User: The target is a bacterial acylphosphatase: MEKVLYKIVVKGKVQGVWFRKYTFNEATRLGIKGFVKNEINNTVYIEAEGTLTTLNEFVKWLHKGSPLSKVSLVTFEMDKLKYYKNFEIYS

The starting minibinder is: QEEEEEEEEEINLLVMLSAMMERALLEALGVPEDQAHIRAVTEIDAQGNAKITVTVTTRGGERLTLEVSIDNLRRAVRALRQ

The two are predicted to dock like this:
């Protein structure tokens, strides 16, 4: 199956609530490669590579997020693969 | 389980709509995909509202943008099921 890259921004109460750790766990469960990081503007930025089916499931999960998070907006854009080998948490 | 299936259908609808918007803009500009730059951004908020913005720019610098907003995405999906 073809893979694509989603570039994702998550807004809300998403820093200081273990969001990146739970994102790593969900991405790993779905076989998604890429990374998750906190941004200076209090958002979480994600690059996620996978099939459309797995990426759409991942985007759906992001609206729920970690137990202590409160997600207000998920924005995504499709882009060309960068061929990530793992899913990583960046600081 | 029914809630998860509805959310999946909602995301799939947005992705399909974005693809249709890209095609429509390419046709309007009269260029094939490999002769244009396409940027398609989808936003979904906590209230179930969504917005898709697609911009197509040709090598000659011609540009078209199409923006579609959907209030209450779940209701819209249910209406399409009929």
């Amino acid at each position: 199956m073809e893979k694509v890259l989603y570039k994702i921004v998550v807004k809300g109460k998403v820093q200081g609530v273990w969001f990146r750790k739970y994102t790593f766990n969900e991405a790993t469960r779905l076989g998604i490669k890429g990374f998750v990081k906190n941004e200076i503007n209090n958002t979480v930025y994600i690059e996620a590579e996978g099939t459309l089916t797995t990426l759409n499931e991942f985007v759906k999960w992001l609206h729920k997020g970690s137990p202590l998070s409160k997600v207000s907006l998920v924005t995504f854009e499709m882009d060309k693969l960068k061929y990530y080998k793992n899913f990583e948490i960046y600081s | 389980q029914e809630e998860e299936e509805e959310e999946e259908e909602e995301i799939n609808l947005l992705v399909m709509l974005s693809a249709m918007m890209e095609r429509a803009l390419l046709e309007a500009l009269g260029v094939p995909e490999d002769q244009a730059h396409i940027r398609a951004v989808t936003e979904i908020d906590a209230q179930g509202n969504a917005k898709i913005t697609v911009t197509v720019t040709t090598r000659g610098g011609e540009r078209l943008t199409l923006e579609v907003s959907i209030d209450n995405l779940r209701r819209a999906v249910r209406a399409l099921r009929q």

Every structure here is computed, and every verdict on binding comes from a prediction rather than a measurement.

Glu8Leu replaces a residue in the binder's first helix that only grazes target Lys60. Is the mutant a stronger or weaker binder than the start?

Expert: Much stronger, as predicted, and it becomes the incumbent. Leu8 rests against target Asn56, Glu57 and Lys60, although binder Glu4 loses its backbone hydrogen bond to Lys60. Leucine probably covers the nonpolar parts of these helix residues while removing a negative charge near Glu57.

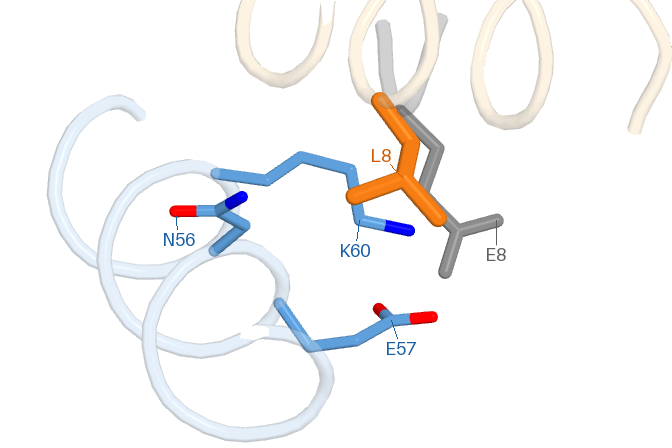
Glu8Leu beside target Asn56, Glu57 and Lys60, with the old side chain gray, the new one orange and the target's residues blue. Throughout, dashed lines are the polar contacts of just the one model drawn; the text follows the consensus of the predictions, so the two can differ.

User: Binder Glu4 brushes target Lys60, and Asp45, on the binder's first strand, brushes target His63, Ser72 and Leu73. Loop residue Ala46 sits against target Ser72, their backbones hydrogen-bonded. True or false: Glu4Asp, Asp45Gln and Ala46Lys together weaken binding.

Expert: True, predicted binding falls sharply. No reliable bound arrangement emerges, so contacts cannot identify the cause.

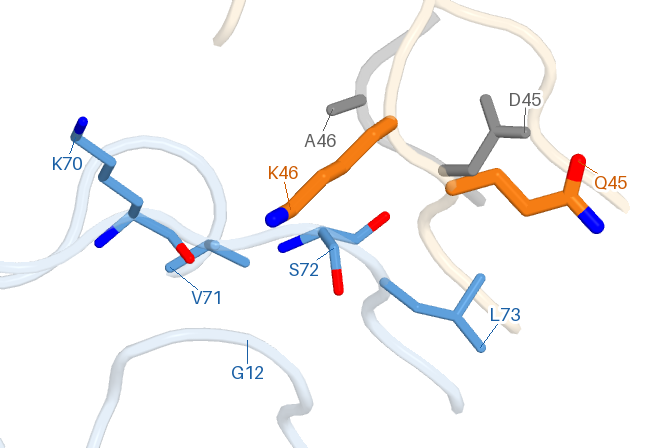
Ala46Lys and Asp45Gln, overlaid on the earlier pose, near target Val71, Ser72 and Leu73.

User: Helix residue Ala19 has no consistent target contact, while strand residue Thr42 lies against target Phe76 and pairs with its backbone. Which binds more tightly, the incumbent or Ala19Tyr with Thr42Val?

Expert: The mutant, by prediction, so both mutations stay. Tyr19 reaches target Met78, Val42 keeps the Phe76 contacts, and binder Ala40 gains a backbone hydrogen bond with Met78. Better nonpolar coverage and longer strand pairing may explain it, but neither mutation can be credited alone.

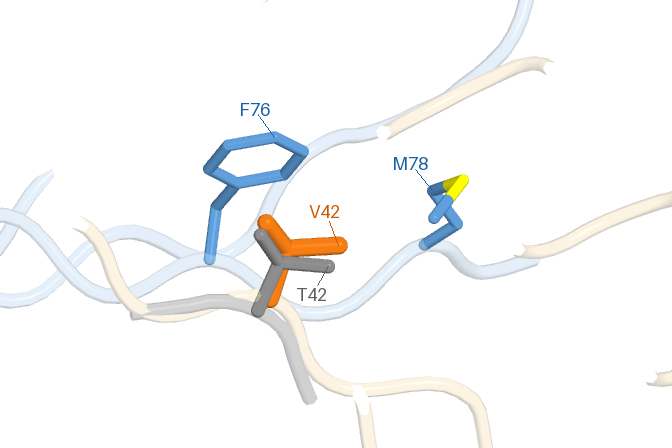
Thr42Val beside target Phe76 and Met78.

User: Binder Arg39 forms a salt bridge with target Glu77. Binder Ile44 lies against target His63 and hydrogen-bonds through its backbone to His63 and target Val74, while Asp45 makes little contact. Do Arg39Lys, Ile44Thr and Asp45Ile together improve binding?

Expert: No, predicted binding declines. Lys39 touches Glu77 without the salt bridge. Thr44 hydrogen-bonds to His63 and Val74 but no longer packs against His63. Those losses plausibly outweigh new contacts from Ile45 to target Leu73 and Tyr19 to target Leu52.

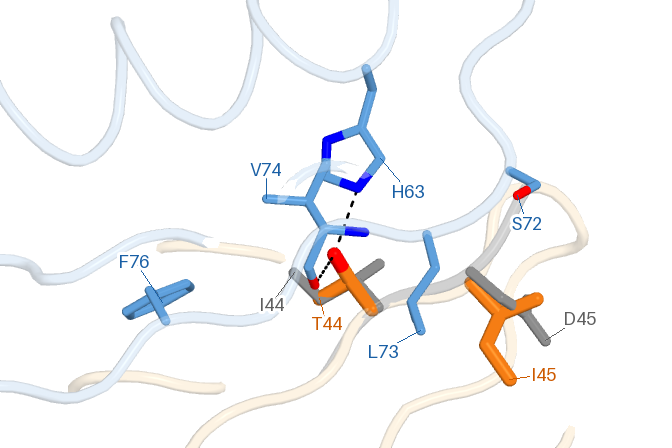
Ile44Thr and Asp45Ile near target His63, Leu73 and Val74.

User: On the binder's strand, Ala40 pairs with target Met78, Glu43 touches target Thr75, and Asp45 skims target Ser72 and Leu73. Sort Ala40Met with Glu43Asp and Asp45Gly: stronger, weaker or no change?

Expert: No predicted change, so the incumbent stands. Met40 adds packing against Met78, Asp43 adds a hydrogen bond to Thr75, and Gly45 remains peripheral. The additions may be too exposed to matter.

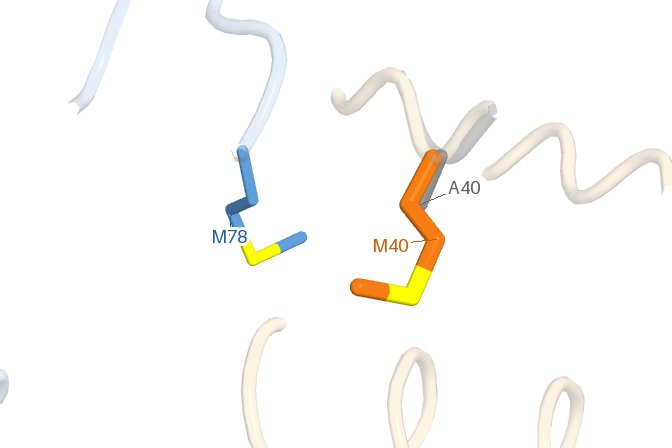
Ala40Met beside target Met78.

User: Binder Leu8 touches target Asn56 and Glu57, Val42 lies on target Phe76, and Asp45 is marginal. Is Leu8Ile with Val42Ile and Asp45Gly stronger or weaker than the incumbent?

Expert: Weaker, in the prediction. Ile8 shifts to target Lys60, Ile42 keeps Phe76, Gly45 stays marginal, and binder Ala40 loses its bond to target Met78. Isoleucine branches close to the backbone and may suit this helix less than leucine, though that mutation is not isolated.

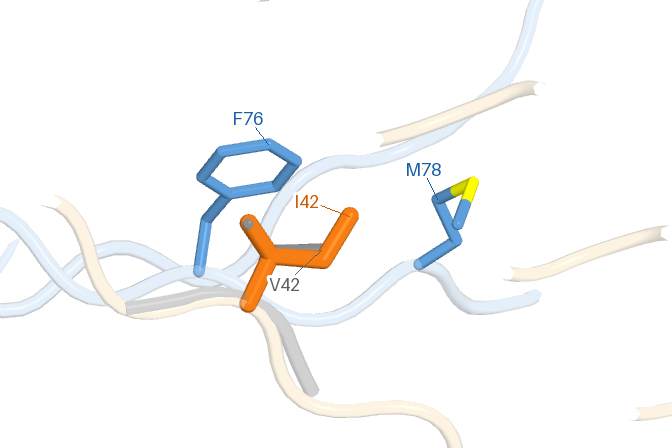
Val42Ile beside target Phe76 and Met78.

User: Helix residue Glu22 makes no lasting target contact. True or false: Glu22Lys weakens binding.

Expert: False; predicted binding hardly shifts, and the incumbent stays. Binder Val15 picks up target Met78, but Lys22 remains out of contact, probably why reversing its charge matters little.

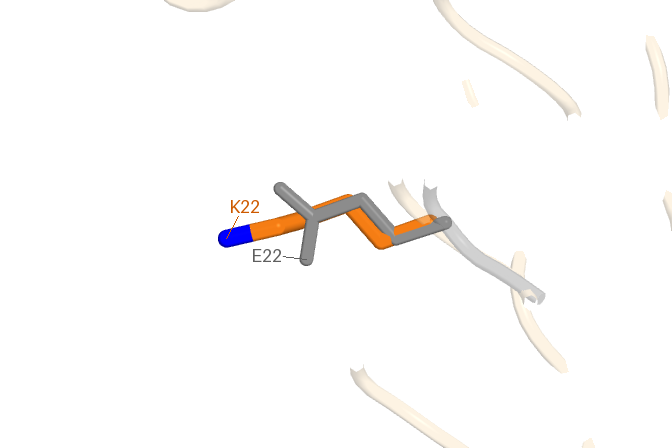
Glu22Lys, with no target residue close enough to draw.

User: Binder Ala40 holds target Met78 backbone to backbone. Which binds more tightly, the incumbent or Ala40Met alone?

Expert: Neither; their predictions look equivalent, so alanine stays. Met40 keeps the hydrogen bond and leans on Met78, suggesting that extra side-chain contact adds little here.

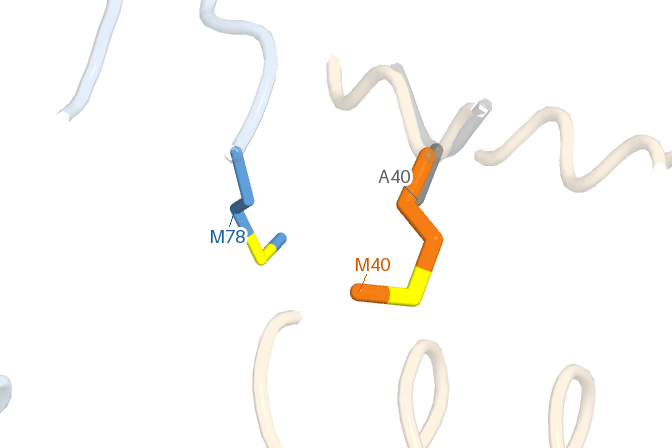
Ala40Met alone, next to target Met78.

User: In the binder's helix, Glu4 grazes target Lys60, Leu8 touches target Asn56 and Glu57, and Ile11 meets target Asn56, Val59 and Lys60. Do Glu4Gly, Leu8Gln and Ile11Met together improve binding?

Expert: No, predicted binding drops steeply. Gly4 loses contact, Gln8 hydrogen-bonds to target Thr53 and Asn56, and Met11 leaves Val59 and Lys60 while reaching target Phe76. Binder Val15 loses Phe76, and Ala40 its bond to target Met78. The helix seems to sit differently, with polar bonds failing to replace nonpolar packing.

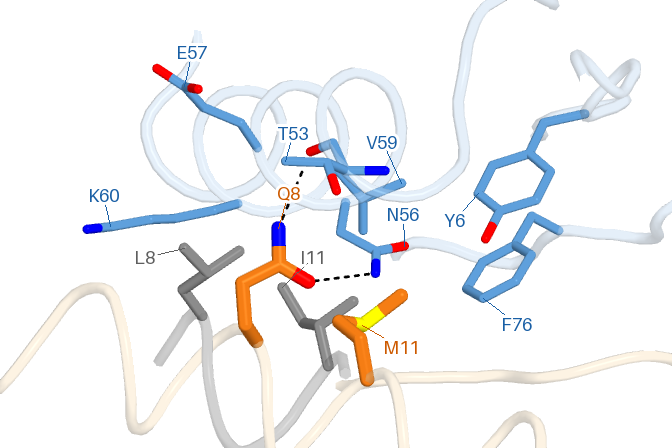
Ile11Met and Leu8Gln near target Thr53, Asn56, Val59 and Phe76.

User: Helix residue Ser18 skims target Met78, and binder Ile44 contacts target His63 and Val74. Sort Ser18Ala with Ile44Leu: stronger, weaker or no change?

Expert: No predicted change, and neither is kept. Ala18 remains marginal, and binder Tyr19 reaches target Leu52. Leu44 preserves His63 packing and Val74 pairing, while the backbone bond to His63 passes to binder Asp45. Leucine apparently does isoleucine's job.

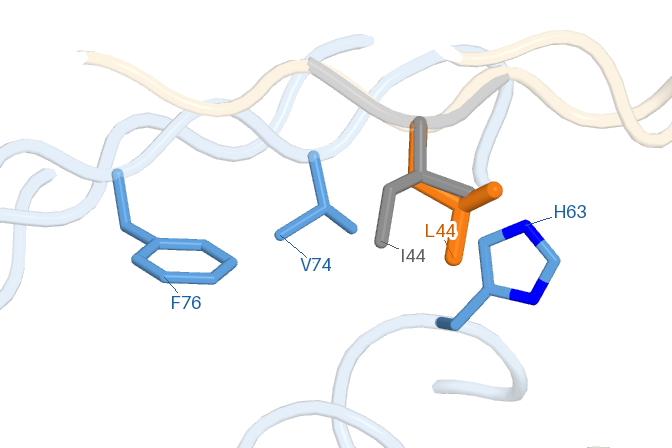
Ile44Leu beside target His63, Val74 and Phe76.

User: Binder Ser18 and Asp45 are peripheral, whereas Ile44 lies against target His63. Is Ser18Met with Ile44Asn and Asp45Tyr stronger or weaker than the incumbent?

Expert: Far weaker by prediction, with no dependable pose. Losing nonpolar contact at position 44 could contribute, as could added bulk at the other sites.

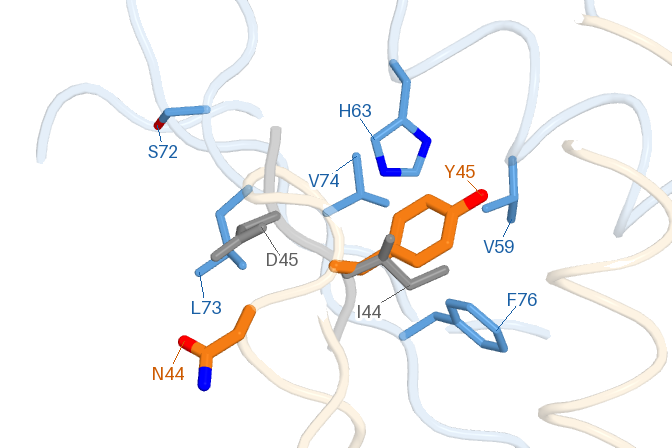
Ile44Asn and Asp45Tyr, overlaid on the earlier pose, near target His63, Leu73 and Val74.

User: Binder Ala40 and Ala46 pair with the backbones of target Met78 and Ser72, respectively. True or false: Ala40Trp with Ala46His weakens binding.

Expert: True, and the predicted loss is large. His46 keeps its contacts and adds a hydrogen bond to Ser72. Trp40 touches Met78 but loses the backbone pairing, and binder Arg39 stops packing against target Glu77. Since methionine fits at position 40, the bulkier ring may pry the strands apart, although His46 could share responsibility.

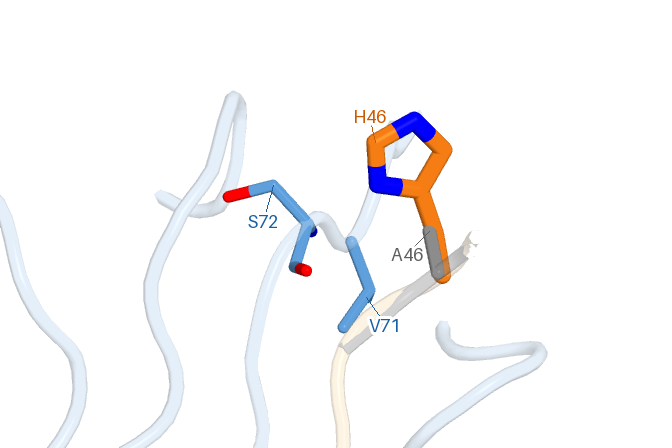
Ala46His beside target Val71 and Ser72.

User: Binder Ile44 rests on target His63 and pairs with target Val74. Which binds more tightly, the incumbent or Ile44Trp?

Expert: The predictions are level, so isoleucine stays. Trp44 retains the pairing and spreads across target Val59, Lys60 and His63, losing the His63 hydrogen bond. The binder's helix gains contacts with target Leu52, Phe76 and Met78, but Leu8 loses Glu57 and Ile11 loses Lys60. Gains and losses may cancel.

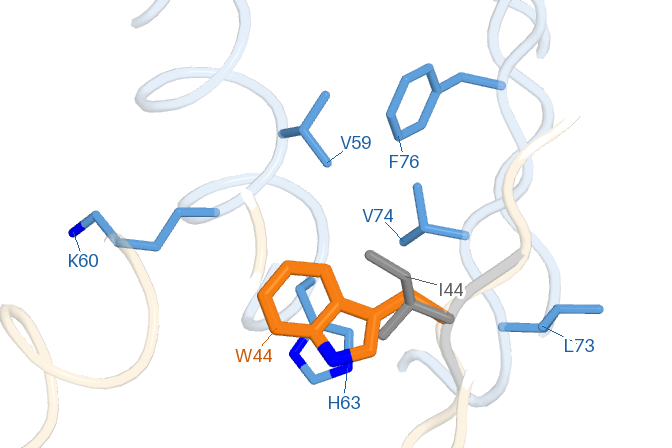
Ile44Trp near target Val59, Lys60, His63 and Val74.

User: Binder Gln1 has no stable target contact, helix residue Glu7 touches target Lys60, and Asp45 skims target Ser72 and Leu73. Do Gln1Ser, Glu7Phe and Asp45Ser together improve binding?

Expert: Yes, predicted binding improves, making this the incumbent. Phe7 covers target Lys60 and His63, binder Val15 gains target Met78, and Tyr19 gains target Leu52. Neither serine adds contacts, so the ring is the likeliest contributor, though it is not tested alone.

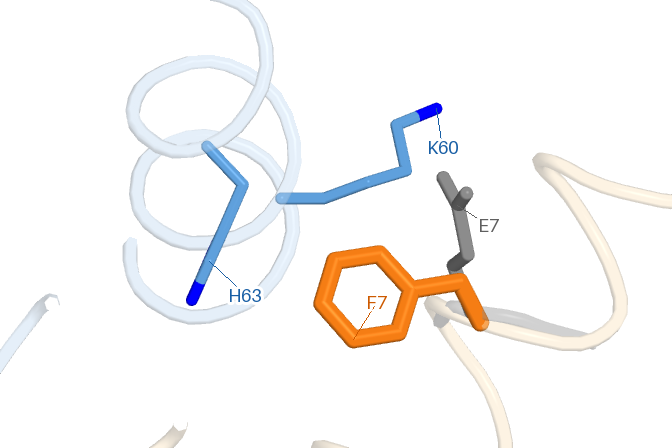
Glu7Phe beside target Lys60 and His63.

User: Binder Phe7 now lies across target Lys60 and His63. Sort Phe7Met: stronger, weaker or no change?

Expert: No predicted change, so phenylalanine stays. Met7 touches the same residues, suggesting that nonpolar bulk suffices without an aromatic ring.

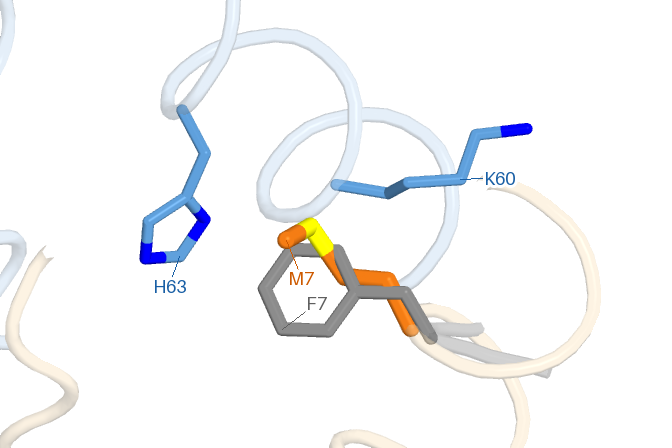
Phe7Met beside target Lys60 and His63.

User: Binder Arg39 is salt-bridged to target Glu77, and Ile44 sits against target His63. Is Arg39Asp with Ile44Glu stronger or weaker than the incumbent?

Expert: Much weaker, as computed, and no convincing pose remains. Asp39 would probably repel Glu77, and Glu44 would put charge where nonpolar side chains fit. Either could be responsible.

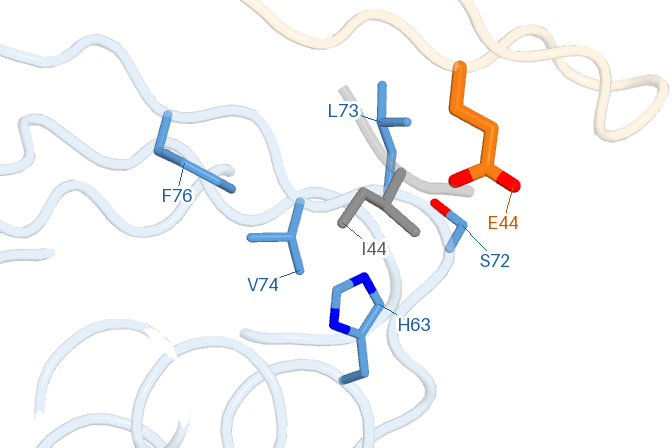
Ile44Glu, overlaid on the earlier pose, near target His63, Val74 and Phe76.

User: Which design is best overall?

Expert: The one carrying Gln1Ser, Glu7Phe, Glu8Leu, Ala19Tyr, Thr42Val and Asp45Ser, predicted to bind far better than the start, with a confidently modelled interface: SEEEEEFLEEINLLVMLSYMMERALLEALGVPEDQAHIRAVVEISAQGNAKITVTVTTRGGERLTLEVSIDNLRRAVRALRQ

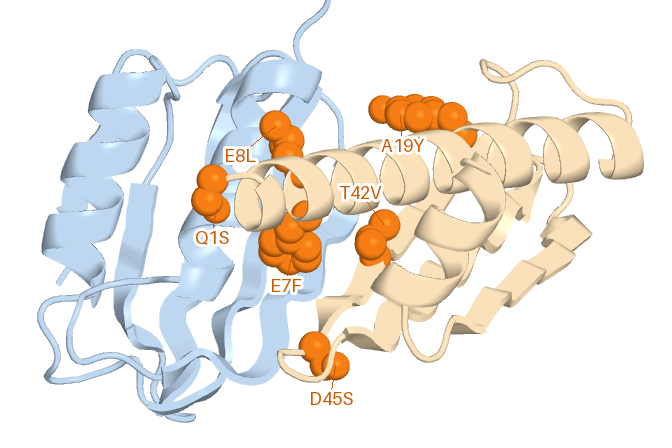
The final complex, with the target pale blue, the binder pale orange and side chains that differ from the start as orange spheres.

User: What does this target want from a binder?

Expert: The predictions favor a nonpolar helix face beside a paired strand. On the binder's helix, leucine at position 8 has the clearest support. Phenylalanine or methionine at 7 covers target Lys60 and His63, Ile11 meets target Val59, and Asn12 hydrogen-bonds to target Asn56. Binder Val15 and Tyr19 together cover target Leu52, Phe76 and Met78.

The predictions also favor keeping the backbones of binder positions 40, 42, 44 and 46 paired with target Met78, Phe76, Val74 and Ser72. Suitable side chains are alanine or methionine at 40, valine at 42, a sizeable nonpolar one at 44 and alanine at 46, with Arg39 bridging to target Glu77.

They argue against polar residues at binder positions 8 and 44, replacing Arg39, tryptophan at 40 and bulk at 46, although the evidence comes largely from combined mutations. Extra contacts alone often bring no predicted gain.